Replacements in a minibinder against a DnaJ C-terminal domain protein

The target is a chaperone DnaJ C-terminal domain-containing protein from a Chloroflexota bacterium.

Target sequence: MLPHPRFAAKGRDLYTPLALVDDQAALGDEVTIQSLTGGQLQLRIPPASQAGKVFRLKGKGLPPLKDGLPGDLYATLEIRIPEPISPALHDLYEGIRKARTS

Starting minibinder: SKAPSEKAANEFAEYMWELYLERRGLKGGASPEERRAFKAEAKRAFASPDPSEFIAFVQKVLQ

Co-folded model of the target and the binder:
């Protein structure tokens, strides 16, 4: 399996996956992303966010050379489910299954 | 084996080198050896599966 870098770049723009757990994407959340220049960035995840959704963090890419604007950071949503599934989580997922078929 | 990733890595390394020169006031550039070593480090950070290595490299350049 080839190495898969966490960041991709196109000029000053950066691209990185944003891995969320399924409930974060379904219910919405506020998550923290580490800034390249130090500090932290807050990102609001709307309810029912789908895998592949791209969040643009304006000005959070690479800084400009001499004259120009900073690039942007593009975070692409990837959705994970928990592993392992504890007995408590199993019961909750059974509840989701039943609710979906009602 | 992905040619587009190598191209992106080279472009990243060149951009970071120019940014480094600007931030350090190294007009006229450093030796070809220093440039080559810097770009190799940049490419390693870019390709790292550990995002903290990428972040650390960029922050070092921006110091």
């Amino acid at each position: 399996m080839l190495p898969h870098p966490r960041f991709a770049a196109k000029g000053r723009d950066l691209y990185t996956p944003l891995a969320l757990v399924d409930d974060q994407a379904a219910l919405g959340d506020e998550v923290t992303i580490q800034s390249l220049t130090g500090g932290q960035l807050q990102l609001r995840i709307p309810p029912a966010s789908q895998a592949g959704k791209v969040f643009r963090l304006k000005g959070k890419g690479l800084p400009p050379l001499k004259d120009g604007l900073p690039g942007d950071l593009y975070a692409t949503l990837e959705i994970r489910i928990p592993e392992p599934i504890s007995p408590a989580l199993h019961d909750l997922y059974e509840g989701i299954r039943k609710a979906r078929t009602s | 084996s992905k040619a587009p990733s190598e191209k992106a890595a080279n472009e990243f390394a060149e951009y970071m080198w120019e940014l480094y020169l600007e931030r350090r006031g190294l007009k006229g550039g450093a030796s070809p050896e220093e440039r080559r070593a810097f770009k190799a480090e940049a490419k390693r950070a870019f390709a790292s599966p550990d995002p903290s290595e990428f972040i650390a490299f960029v922050q070092k350049v921006l110091q």

Nothing here is measured in a lab: every structure and every effect on binding is a computed prediction.

The first candidate changes Y to T at position 15 and E to G at position 22, both in the binder's first helix. Relative to the starting design, this is predicted to be detrimental to binding. Y15 lies against target R12, L62 and L65 and hydrogen bonds to the backbone of P63 and L65, while E22 bonds to the backbone of target K66. Short threonine only grazes the surface, glycine keeps no steady contact, and the pose shifts. Losing these backbone bonds plausibly explains the decline. The starting design remains the running best.

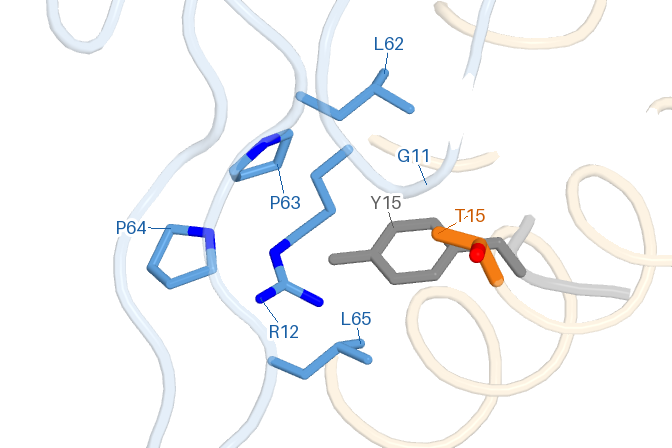
Y to T at position 15 near target R12, L62, P63 and L65, with the old side chain gray, the new one orange and target residues blue. Only one of the repeated predictions is pictured each time, with dashes for its possible hydrogen bonds; the description keeps to bonds found in a majority of the models.

If we introduce F to E at position 46 in helix two and F to L at position 54 in helix three, we expect looser binding. Glutamate trades contact with target A8 and A9 for a hydrogen bond to the A9 backbone. Leucine keeps target L36 but not F7 or L14. One polar bond apparently cannot repay the lost nonpolar contact, and neither replacement is kept.

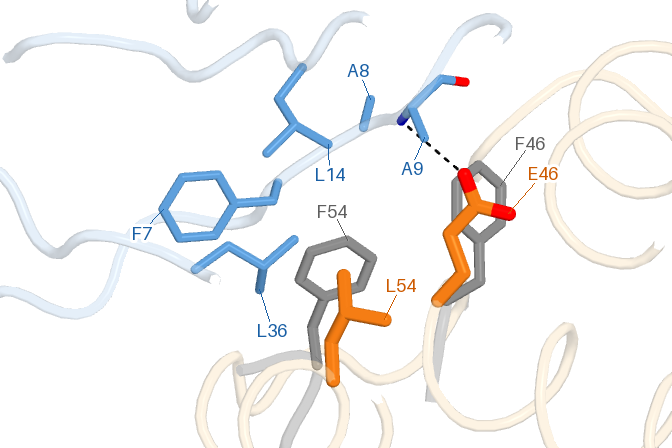
F to E at position 46 and F to L at position 54, with target F7, A8, A9, L14 and L36.

The next candidate pairs F to L at position 54 with V to M at position 58, one helical turn away. It is predicted to bind worse than the running best. Methionine extends beyond target L62 to L36 and P63, but L54 again misses target L14. The pose shifts, and binder P51 and I55 both leave target F7. The longer neighbor does not seem to make up for the missing ring, and the pair is dropped.

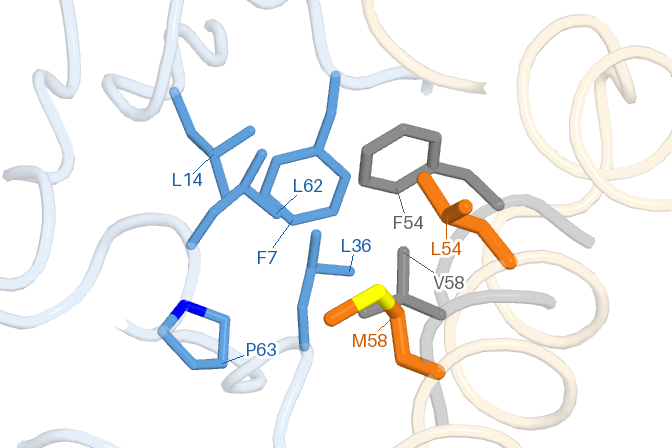
F to L at position 54 and V to M at position 58, with target F7, L14, L36, L62 and P63.

Once F to M at position 46 and A to L at position 47 are made in helix two, the binder is predicted to grip more tightly. M46 keeps target A9 and gives up A8. A47 only brushes target P5, and L47 has no steady contact. Elsewhere, binder F12 gains target A9, and binder S52 and I55 reach target H4. Flexible methionine may let the helices settle better, though neither replacement is tested alone. This becomes the running best.

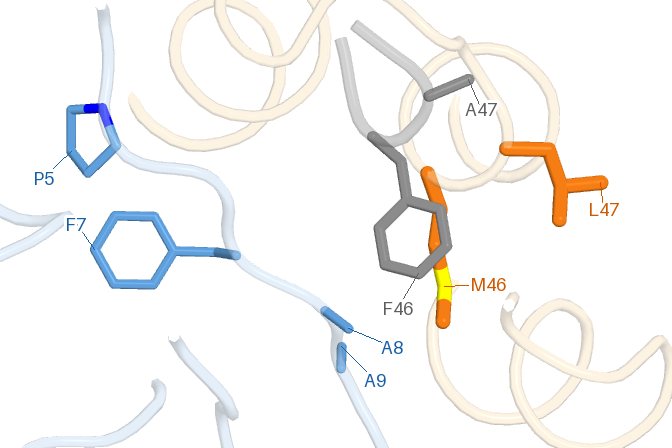
F to M at position 46 and A to L at position 47, with target P5, F7, A8 and A9.

The modeled complex suggests that L to F at position 19, in helix one, with M to F at position 46 greatly loosens binding. F19 meets the same target P63 and L65 as leucine. F46 spreads from target A9 to F7 and A8, but the binder's contacts with target H4 disappear. Two rigid rings may be hard to accommodate, even where they touch more of the target. L19 and M46 stay.

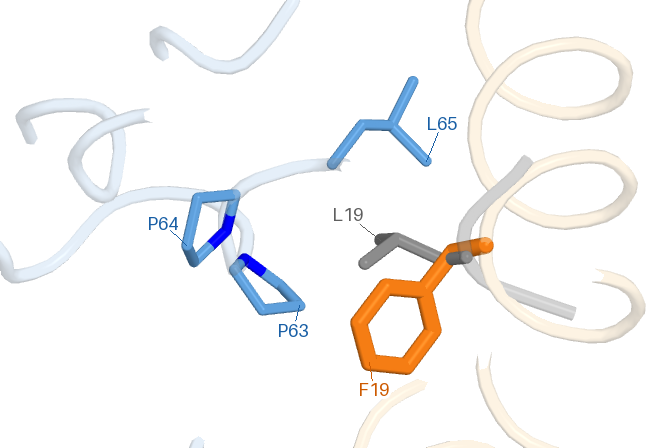
L to F at position 19, with target P63, P64 and L65.

The predicted outcome of E to R at position 18, in helix one, and P to V at position 51, early in helix three, is a loss in target engagement. Arginine rests on target L65 just as glutamate does. Valine contacts target F7 in place of R6, and the H4 contacts vanish again. Proline's fixed geometry may help position this helix end. The running best is unchanged.

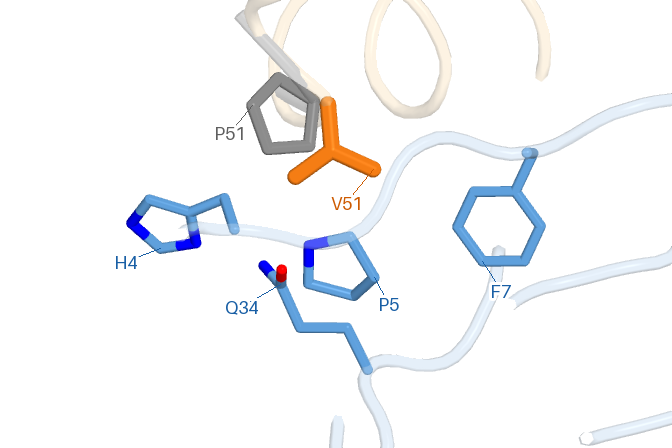
P to V at position 51 near target H4, P5, F7 and Q34, with the old binder laid onto the new pose.

Changing M to W at position 46 and F to M at position 54 is expected to be very detrimental to binding. Tryptophan covers target F7, A8, A9 and L14. F54 contacts three of those residues as well as target L36, whereas M54 keeps only L36, and the pose shifts. The large ring seems to take over the surface F54 uses without being an adequate substitute. Both replacements are discarded.

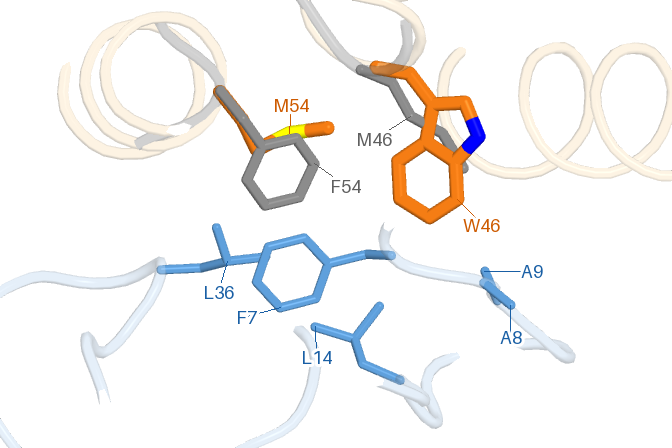
M to W at position 46 and F to M at position 54 near target F7, A9, L14 and L36, with the old binder laid onto the new pose.

With F to V at position 12, in helix one, and M to L at position 46, we expect tighter binding. Valine keeps target L62 and releases A9, while L46 also leaves A9 and only skims target P5 and F7. In the shifted pose, binder Y15 gains contact with target P63, P51 with target F7, and F54 with target L62, though F54 leaves L14. Less bulk may let these other side chains seat better. This is the new running best.

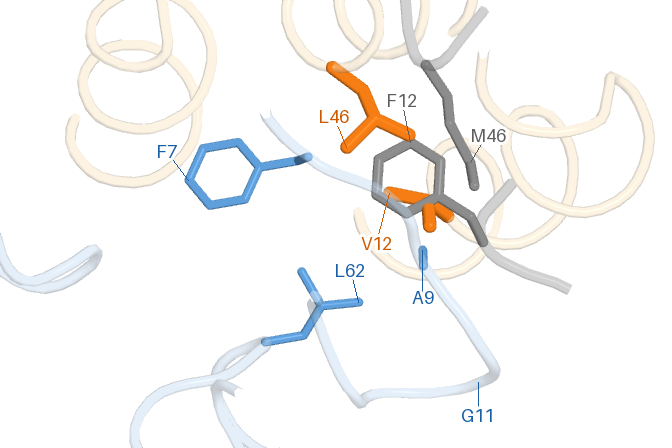
F to V at position 12 and M to L at position 46, with target F7, A9, G11 and L62.

Relative to the running best, a candidate with P to M at position 51 and V to L at position 58 is predicted to bind far worse. M51 holds target F7 but loses R6, and L58 keeps target L36 while exchanging P63 for L62. Binder V12 also leaves target L62, and Y15 loses its side-chain contact with P63. Longer side chains on helix three may disturb the fit of helix one. Neither is carried forward.

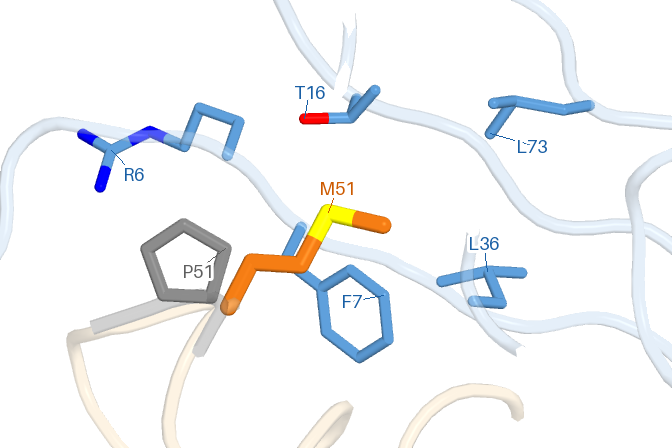
P to M at position 51, with target R6, F7, T16, L36 and L73.

After L to F at position 47 and L to Y at position 62, near the binder's C-terminus, the modeled grip is looser. F47 rests on target P5, which leucine only brushes, and Y62 meets the same target T37 and P63 as before. Binder Q59 loses target T37 but adds contact with L36. The contacts do not explain the decline. Both leucines stay.

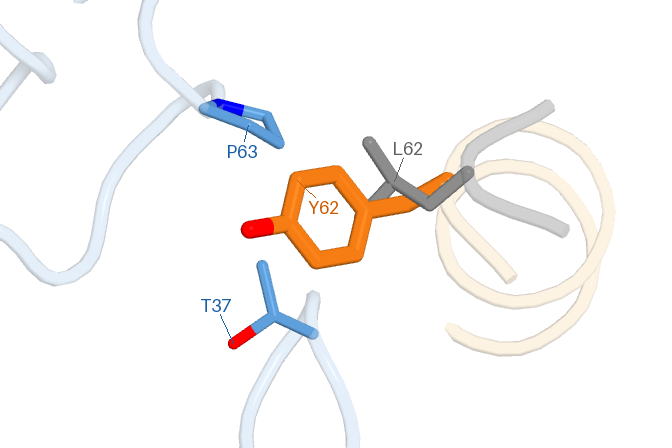
L to Y at binder position 62, with target T37 and P63.

The model suggests that K to R at position 2 with Y to A at position 15 greatly loosens binding. No reliable bound arrangement emerges. K2 sits in the N-terminal loop without steady target contact, so the likelier cause is alanine, which can neither cover target R12, L62, P63 and L65 nor supply tyrosine's hydrogen bonds. The running best stands.

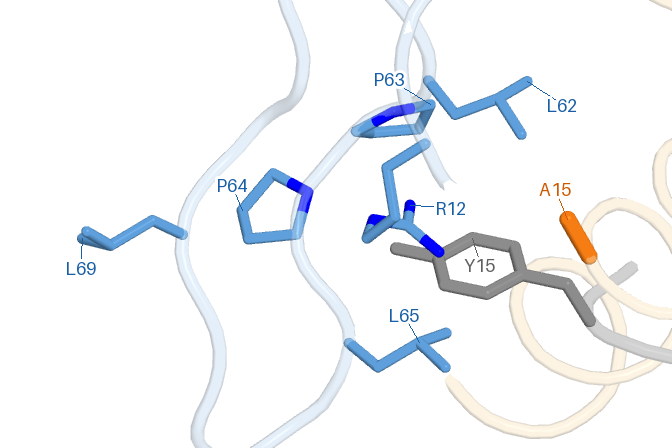
Y to A at position 15, with target R12, L62, P63, L65 and L69.

The computed outcome of S to E at position 5 and E to K at position 18, both in helix one, is improved engagement. Serine has no steady contact and E5 only grazes target P5, while K18 touches target L65 more lightly than glutamate does. These contacts do not account for the gain, though helix stability or charge distribution might. The candidate becomes the running best.

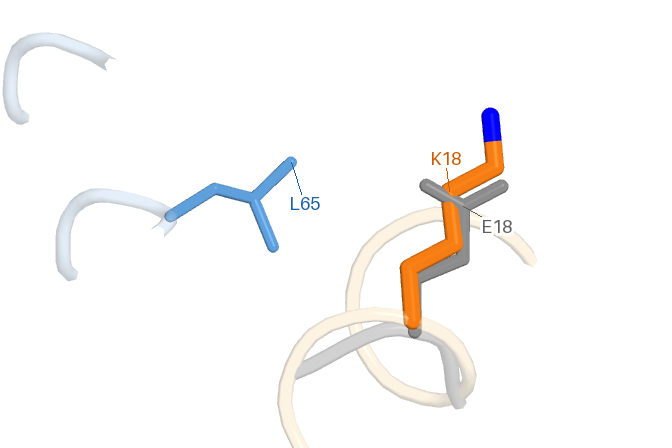
E to K at position 18, with target L65.

Replacing G with S at position 29, in a loop, and P with G at position 51 is predicted to be very detrimental to binding. Position 29 has no steady contact either way. G51 leaves target R6 and F7 and, in a different pose, lies loosely near target A9, G11 and L62. Glycine lacks both proline's nonpolar ring and its rigidity, which may unseat helix three. The pair is set aside.

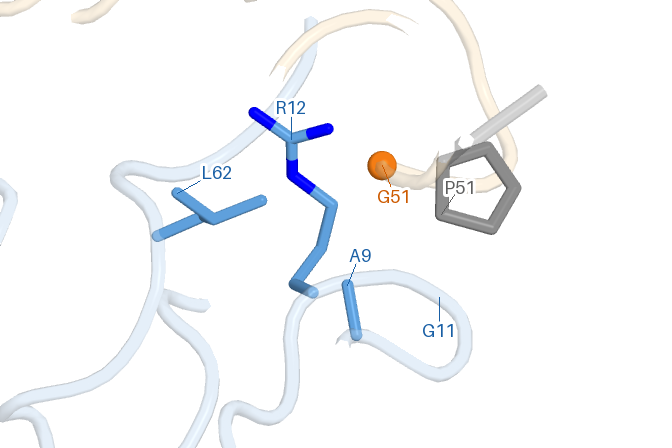
P to G at position 51 near target A9, G11, R12 and L62, with the old binder laid onto the new pose.

If we introduce E to D at position 22 and S to I at position 48, in the loop after helix two, the prediction is looser binding. Shorter aspartate keeps the bond to target K66 but no longer reaches L65. I48 loses the backbone-to-backbone hydrogen bond that S48 makes with target R6, perhaps because a branched side chain alters the loop. A new salt bridge from binder E5 to R6 apparently does not compensate. E22 and S48 stay.

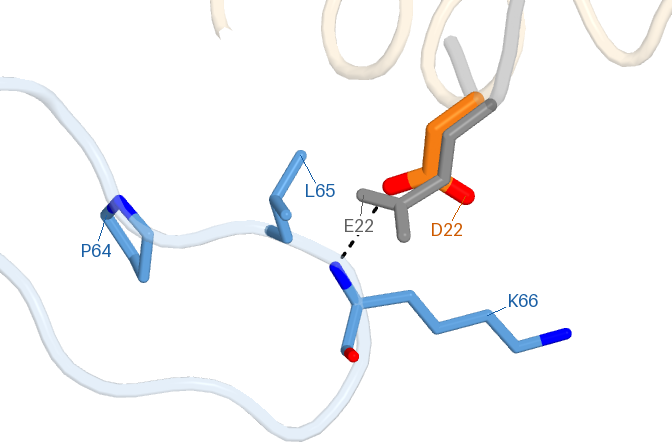
E to D at position 22, with target P64, L65 and K66.

Against the running best, a candidate with A to M at position 8 and Y to G at position 15 is expected to bind far worse. The model cannot place the binder with confidence. Binder A8, in helix one, only brushes target A9. Methionine might crowd that spot, but the result echoes the alanine candidate and points to the missing tyrosine. Neither replacement is kept.

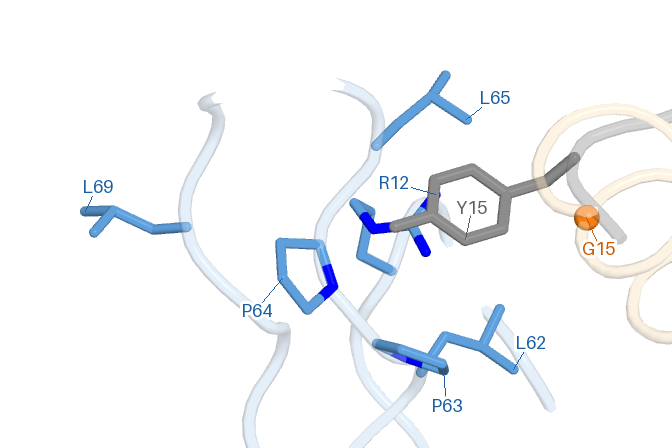
Y to G at position 15, with target R12, L62, P63, L65 and L69.

Once L to W at position 46 and V to N at position 58 are made, the predicted grip is much looser. Where leucine makes only glancing contact, tryptophan spans target F7, A8, A9, L14 and L36. Polar N58 keeps target P63 but loses L36, and the bond between binder S48 and target R6 breaks. Bulk at 46 may displace the neighboring loop, while asparagine seems ill suited to a nonpolar patch. The running best holds.

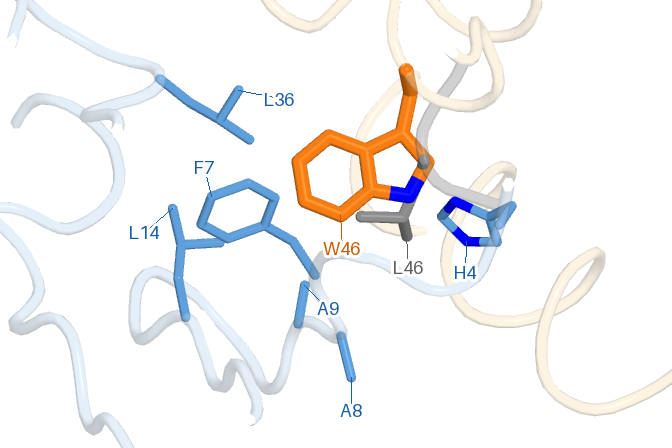
L to W at position 46, with target F7, A8, A9, L14 and L36.

The overall best carries E5, V12, K18, L46 and L47. It is predicted to bind far better than the start, with a confidently modeled interface.

Final sequence: SKAPEEKAANEVAEYMWKLYLERRGLKGGASPEERRAFKAEAKRALLSPDPSEFIAFVQKVLQ

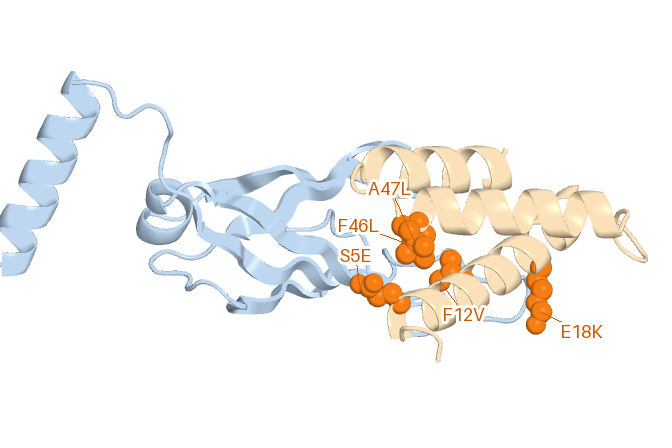
The final complex, with the target pale blue, the binder pale orange and side chains that differ from the start as orange spheres.

The predictions favor a binder that combines nonpolar contact with hydrogen bonds to the target's backbone. On helix one, Y15 supplies a ring and a hydroxyl for the target's L62 to L65 loop, supported by nonpolar L19 and by E22, which is long enough to span target L65 and K66. On helix three, rigid P51, aromatic F54, branched I55 and compact V58 cover the patch around target F7 and L36, with binder L62 against target T37 and P63. Binder S48 bonds to the backbone of target R6, and Q59 to that of S35 and L36.

Modest aliphatic side chains are favored at binder positions 12 and 46. The changes to avoid are shrinking Y15 or E22, replacing P51 or F54, making position 58 larger or polar, and putting a large ring at 46, even though it touches more of the target. Every replacement is tested with a partner, so these preferences are inferred from patterns across the candidates.